# Reading a nanobody's interface with a Micromonospora globin

The starting design is a nanobody (VHH) that sits against helices and loops of a globin from Micromonospora, using all three of its CDR loops and part of its framework.

Target sequence, possibly one domain of the protein: MSVQEVVGQWLRLVVADAELSPYLIGVDLERLGAHLAAGLAAAVDGQPATDPWRGFGLSEEQHRRVVDYLAGVLWALDEPDDRIARARRAFAGEVGA

Starting nanobody: QVQLQESGGGLVQPGGSLRLSCAASGFTVRDANMYWVRQAPEKGLEWVSTIFASSGNTYYKDSVKGRFTVSRDNAKNTLYLQMNSLKPEDAAQYYCAAIIATPGSVRSYRGQGTQVTVSS

This is the structural model for those sequences.
Amino acid sequence: MSVQEVVGQWLRLVVADAELSPYLIGVDLERLGAHLAAGLAAAVDGQPATDPWRGFGLSEEQHRRVVDYLAGVLWALDEPDDRIARARRAFAGEVGA
Amino acid sequence: QVQLQESGGGLVQPGGSLRLSCAASGFTVRDANMYWVRQAPEKGLEWVSTIFASSGNTYYKDSVKGRFTVSRDNAKNTLYLQMNSLKPEDAAQYYCAAIIATPGSVRSYRGQGTQVTVSS
Repeated sequence: MSVQEVVGQWLRLVVADAELSPYLIGVDLERLGAHLAAGLAAAVDGQPATDPWRGFGLSEEQHRRVVDYLAGVLWALDEPDDRIARARRAFAGEVGA
Repeated sequence: QVQLQESGGGLVQPGGSLRLSCAASGFTVRDANMYWVRQAPEKGLEWVSTIFASSGNTYYKDSVKGRFTVSRDNAKNTLYLQMNSLKPEDAAQYYCAAIIATPGSVRSYRGQGTQVTVSS
């Protein structure tokens, strides 16, 4: 499963969320998608990841929900629990494997 | 080529009404999430209303709920915003926006805007 496909599914969930989707208006979503894919790939490899969502002005609860969507995509793809936990930590600002 | 053209703005007194229109081309409005956003002078862009693609479910910023109604006419490929009980704080440039998701792409578009002025 490619990181590009995961990020595509991730963005579709954010777009479908009535509270979150307005944050994407006027955003270059292809570029955002590429930055998210790079961050996810780095997280899977155990490297530090930059979280592109930090520049959007999301509340802590909104940011957590965005990250919850990523976890949901990985879960639906039958990814291992430890991989899901690593991805969640990488985008939640936690340092770890 | 995606295009969004807003119209229907103007000058209105407090308590008055306006109906904004957004003619869309290059895509079918039913297939996109459609939005109204607004920007007052020297302020950031503020979300006003959403109508979701297939479901047609509508959502509103709390301060406009009960006063504004978003709708679409799929046959005319047009989005509307009915604005009632207008207040001075509603004065802004209003933009129609779309987010279009296809299997390989998600794209965002915004029109040129139409001015709404509310003065006593």

Numbering runs sequentially along each chain and follows no antibody scheme. The structures and outcomes here are all computed, with binding assessed from models of the complex and never measured.

In CDR1, N33 hydrogen-bonds to the backbone of target V15, and Y35 lies against target S21, P22 and I25. Framework residues V37 and W47 meet target I25 and P22, respectively. CDR2 covers target A16 and A18, while CDR3 reaches target R12, V15, L24, G26, L29 and E30.

Every swap is in the nanobody. Each variant is built on and compared with the working design, meaning the best one so far.

## CDR3 and CDR1 around the target's I25 loop

Variant 1. S108 hydrogen-bonds to the backbone of target G26 and rests against target L29. What does S108→N do?

Result: Predicted affinity falls. The complex cannot be modelled with confidence, so the new contacts are unknown. The longer amide may be unable to sit as close to the target backbone as serine does.

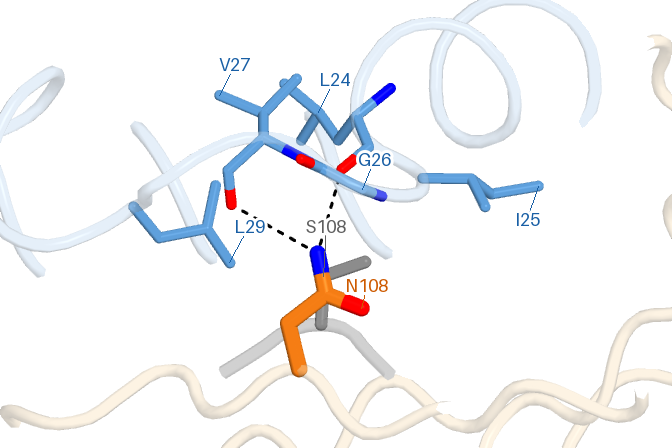
S108→N beside target L24, I25, G26, V27 and L29, with the old side chain gray, the new one orange and target residues blue. These views use one predicted model apiece and draw its polar contacts as dashes; a bond that most other predictions lack is treated as absent in the text.

Variant 2. I99 packs against target V15 and L24, while G104 grazes target R12. How does I99→W/G104→Q fare?

Result: The pair is predicted to be strongly deleterious, and no reliable pose emerges. Tryptophan may be too bulky for the space isoleucine fills, though the glutamine could also contribute.

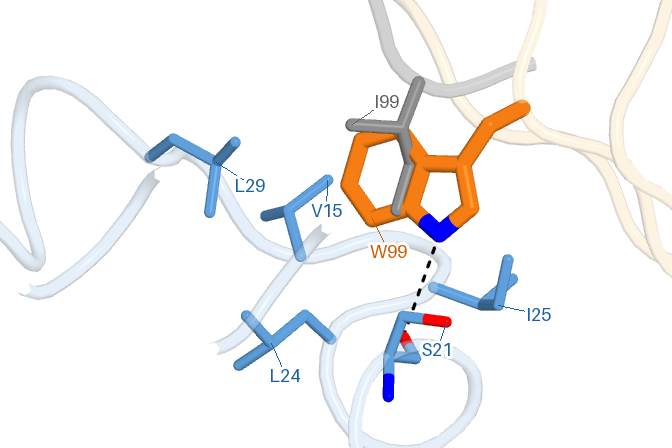
I99→W among target V15, S21, L24, I25 and L29.

Variant 3. Y35 hydrogen-bonds to target S21 and lies on S21, P22 and I25, and the backbone of nanobody T102 bonds to target R12. What follows from Y35→V/T102→D?

Result: Computed binding goes down sharply, leaving the nanobody's placement uncertain. Valine has neither the reach nor the hydroxyl of tyrosine, a plausible cause that cannot be separated from the aspartate's effect.

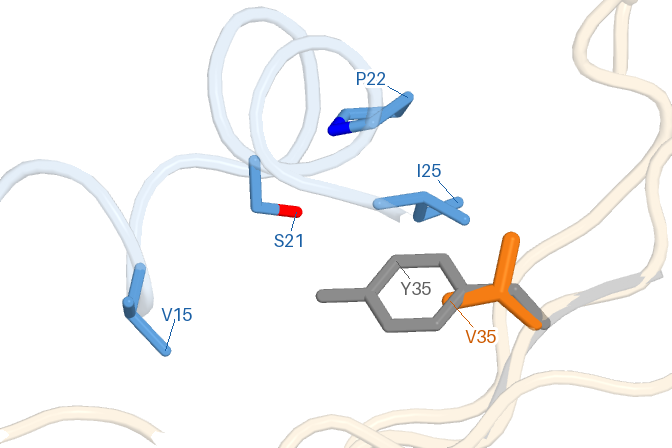
Y35→V, laid onto the earlier design's pose, with target V15, S21, P22 and I25.

Variant 4. P103 only brushes target R12. What happens when its replacement accompanies the same tyrosine swap, in Y35→V/P103→W?

Result: The modelled interface again deteriorates badly, with no dependable structure to inspect. Suspicion falls on the shared Y35→V, although neither variant isolates it.

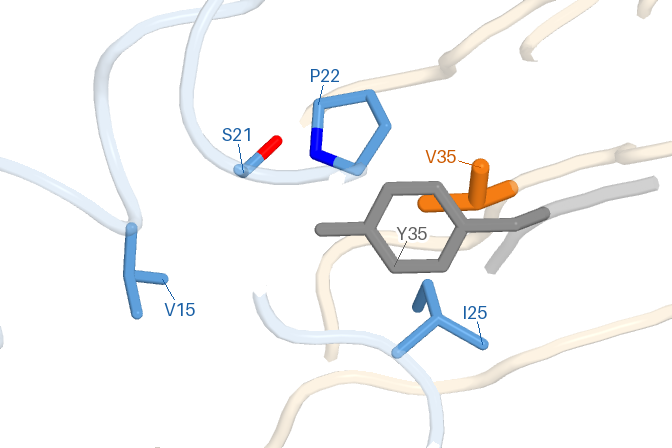
Y35→V near target V15, S21, P22 and I25.

Variant 5. S108→H puts a ring in place of the serine that touches target G26 and L29. What is the effect?

Result: The swap is predicted to be very harmful, and the binding geometry is unresolved. Taken with the asparagine variant, this suggests that there is little room beside the target loop.

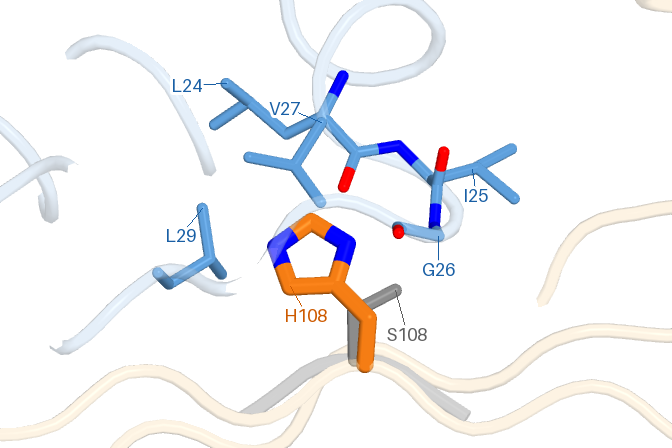
S108→H, laid onto the earlier design's pose, with target L24, I25, G26, V27 and L29.

## Target R12 and the stretch from A18 to P22

Variant 6. The starting sequence is still the working design. Its S54 has no consistent target contact, and its G104 skims target R12. How does S54→G/G104→D compare?

Result: Predicted affinity rises, and both swaps enter the working design. The contacts do not explain why, since G54 makes no steady contact and D104 still only skims R12. A negative charge near the arginine may help, but either swap could be responsible.

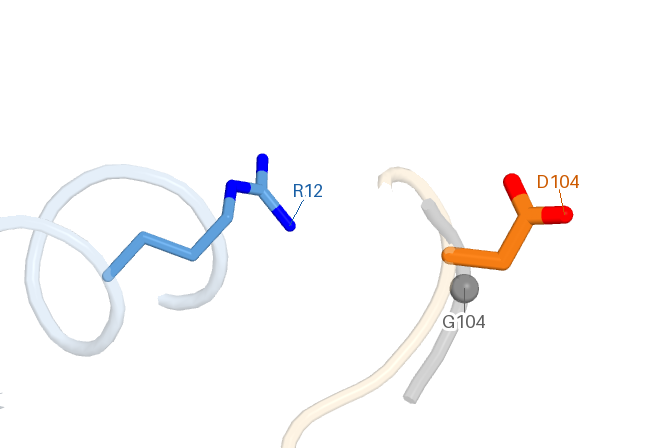
G104→D next to target R12.

Variant 7. Y35→N offers a small polar group where tyrosine bonds to target S21 and covers P22 and I25. How does the interface respond?

Result: Computed binding drops steeply, and the model settles on no trustworthy arrangement. This single swap shows that position 35 matters in its own right. Asparagine is probably too short to span the surface under the ring.

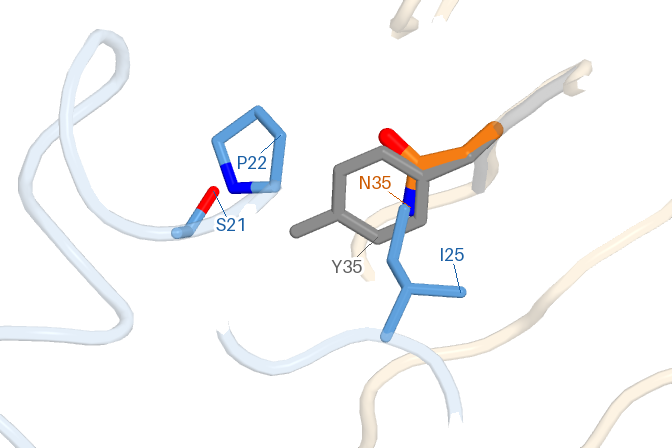
Y35→N, laid onto the earlier design's pose, with target S21, P22 and I25.

Variant 8. T50 scarcely reaches target P22, and A101 scarcely reaches target R12. What comes of enlarging both with T50→Y/A101→V?

Result: The modelled interface improves, and the pair is carried forward. Y50 packs against target A18 and P22 and hydrogen-bonds to the A18 backbone, while V101 rests on target R12. Nearby, F52 picks up target D17 and S21, and Y35 loses its contact with target P22. Both larger side chains appear to fill spare space, though their separate shares are unknown.

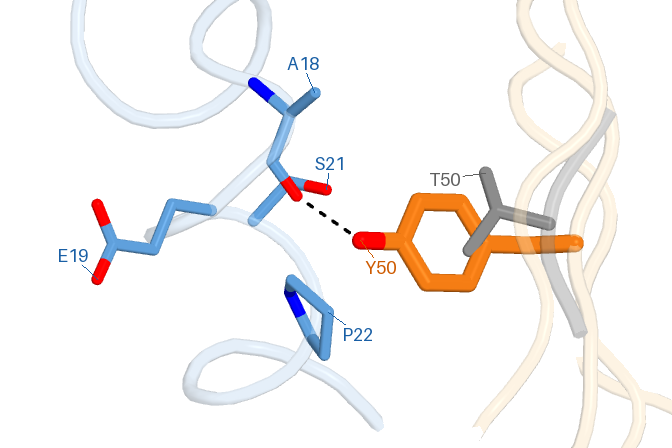
T50→Y with target A18, E19, S21 and P22.

## CDR3 against target L11 and L29

Variant 9. V106 leans on target L29. What does one more carbon do in V106→I?

Result: The swap is predicted to be beneficial and joins the working design. I106 keeps the L29 contact and also reaches target L11 and R12, probably burying more nonpolar surface against the helices.

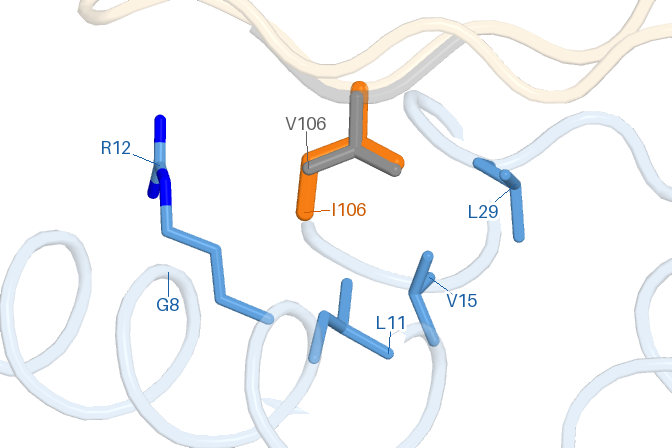
V106→I among target G8, L11, R12, V15 and L29.

Variant 10. With I106 touching target L11, R12 and L29, what does the still larger I106→W bring?

Result: Predicted affinity falls a long way, so isoleucine stays. W106 touches target G8, L11 and L29 but gives up R12. The broad, rigid ring seems a poorer match for this surface than a branched aliphatic chain.

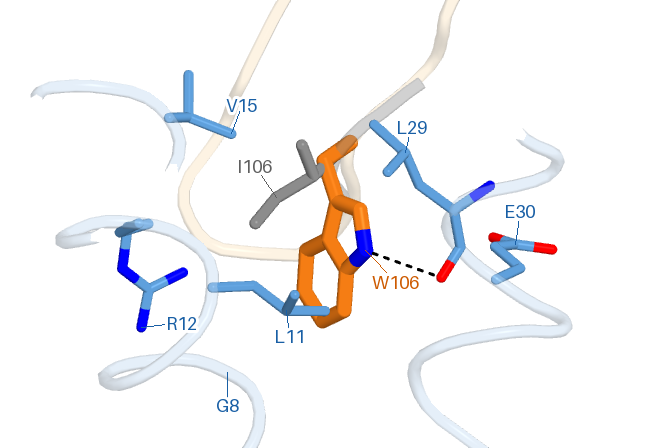
I106→W among target G8, L11, R12, V15, L29 and E30.

## The aromatic residues of CDR1 and CDR2

Variant 11. In the working design, Y50 bonds to the backbone of target A18 and lies against target P22. How does Y50→M fare?

Result: This swap is predicted to be about neutral, and the working design keeps tyrosine. M50 packs against target A18 and P22 without the hydrogen bond, while F52 loses touch with target S21. Filling the space may therefore matter more here than forming the bond.

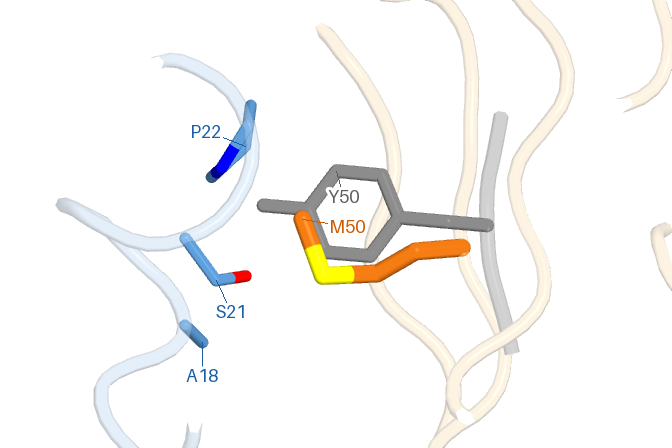
Y50→M beside target A18, S21 and P22.

Variant 12. Y35 now bonds to target S21 and rests on target I25, and V101 contacts target R12. What is the outcome of Y35→F/V101→L?

Result: Computed binding goes down greatly. F35 covers target S21, P22 and I25 but cannot make the hydroxyl's bond, and L101 touches target R12 and V15. Target S21 gains a hydrogen bond from nanobody N33 and loses its contact with F52. The missing hydroxyl would fit every variant at position 35, but the bulkier leucine may share the blame.

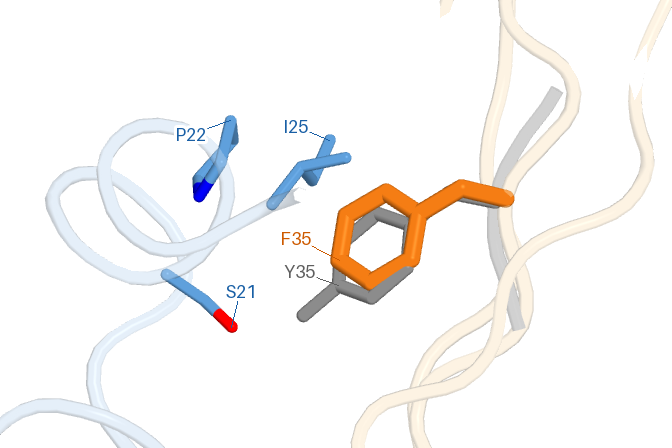
Y35→F against target S21, P22 and I25.

Variant 13. Y59 sits on target A18, and the backbone of P103 by now hydrogen-bonds to target R12. What does Y59→M/P103→Q do?

Result: The modelled interface deteriorates, although both positions keep those contacts. F52 loses target D17 and S21, while S108 gains a bond to the backbone of target L24. Perhaps the tyrosine helps to position F52, or the proline steadies CDR3; the pair cannot distinguish these ideas.

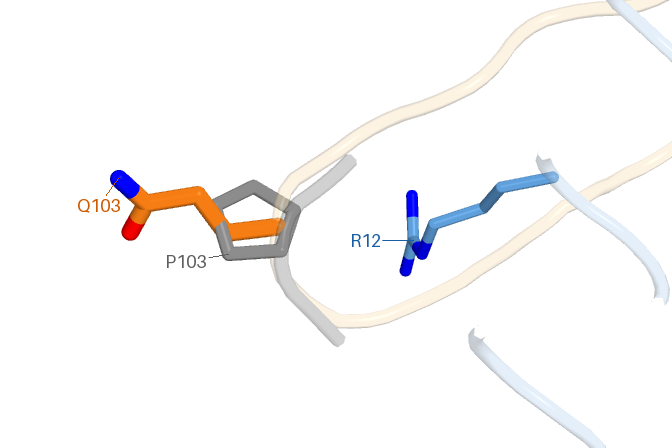
P103→Q beside target R12.

Variant 14. Nanobody R30 makes no lasting contact with the target, whereas F52 lies across target A16, D17, A18 and S21. How does R30→G/F52→Y compare?

Result: Together they are predicted to be highly deleterious. Y52 hydrogen-bonds to target S21 and the V15 backbone and still touches A16, but no longer packs against D17 or A18. S108 again adds a bond to the backbone of target L24. The new bonds may not repay the lost packing, and glycine could also loosen CDR1.

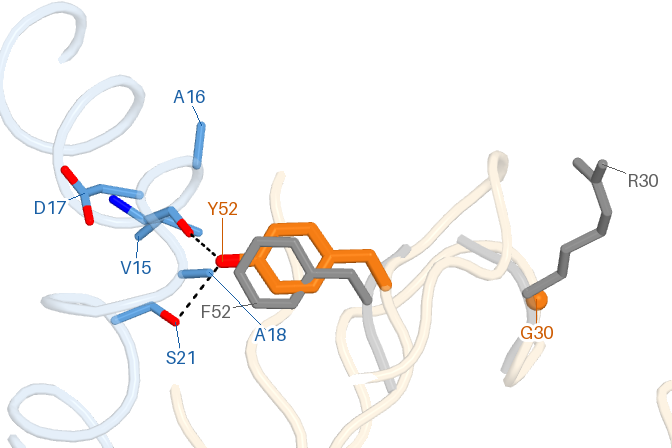
F52→Y and R30→G with target V15, A16, D17, A18 and S21.

## CDR3 at target E30 and V15

Variant 15. R107 forms a salt bridge with target E30. What happens with R107→W?

Result: Predicted affinity falls. W107 rests against E30, but a neutral ring cannot pair with its charge, which is the likely cost.

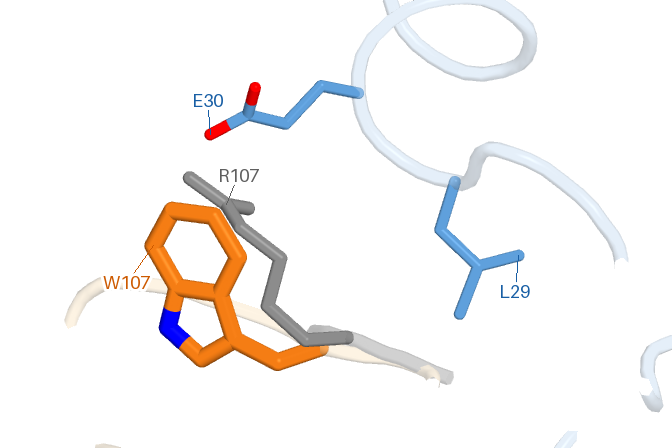
R107→W near target L29 and E30.

Variant 16. I99 is seated against target V15 and L24. What does moving its branch point do, in I99→L?

Result: The swap is predicted to be harmful. L99 keeps target L24 but trades V15 for S21, while nanobody V101 and I106 move into contact with target V15. Since size is unchanged, the shape of isoleucine seems to suit this spot.

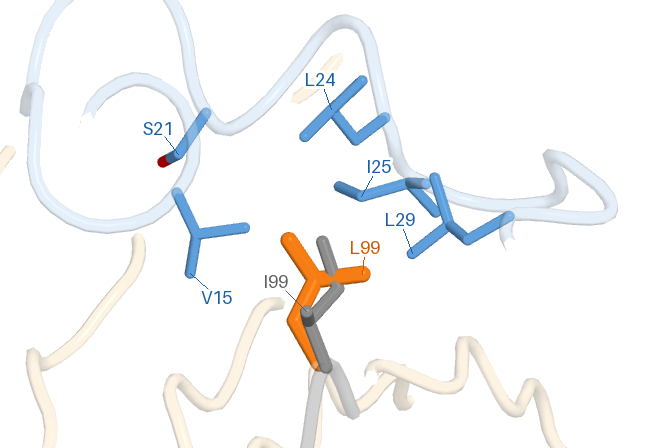
I99→L among target V15, S21, L24, I25 and L29.

## The whole interface

The best design overall is variant 9, which carries S54→G/G104→D, T50→Y/A101→V and V106→I. Its predicted binding is far better than that of the start, and its interface is modelled with confidence.

Final nanobody: QVQLQESGGGLVQPGGSLRLSCAASGFTVRDANMYWVRQAPEKGLEWVSYIFAGSGNTYYKDSVKGRFTVSRDNAKNTLYLQMNSLKPEDAAQYYCAAIIVTPDSIRSYRGQGTQVTVSS

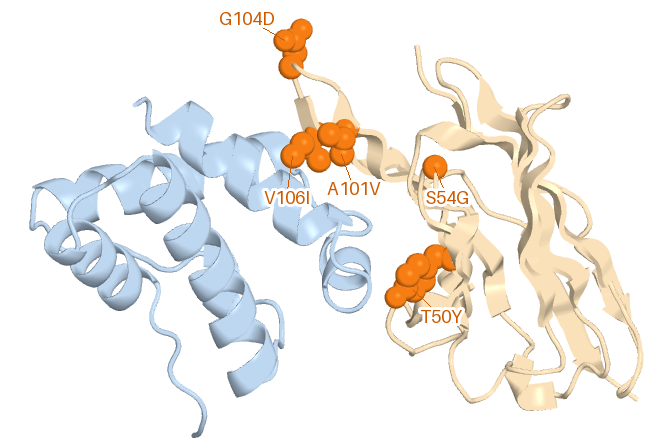
The whole final complex, with the target pale blue, the nanobody pale orange and side chains that differ from the start as orange spheres.

Against this globin, the predictions favor aromatic cover over the target stretch from A16 to I25. On the nanobody, that means tyrosine at 35 to bond with target S21, phenylalanine at 52, and a space-filling residue at 50, where tyrosine and methionine serve about equally. N33, V37, W47 and Y59 add contacts, though none is tested alone.

In CDR3, they favor isoleucine at 99 and 106 against the target's nonpolar L11, V15, L24 and L29, arginine at 107 opposite target E30, and a small serine at 108 beside the backbone of target G26. V101 and D104 near target R12 are supported only as members of pairs. The changes they disfavor are shrinking Y35, enlarging S108, reshaping I99, placing tryptophan at 106 and removing the charge at 107. Removing the hydroxyl at 35 or adding one at 52 also looks risky, on the evidence of paired swaps.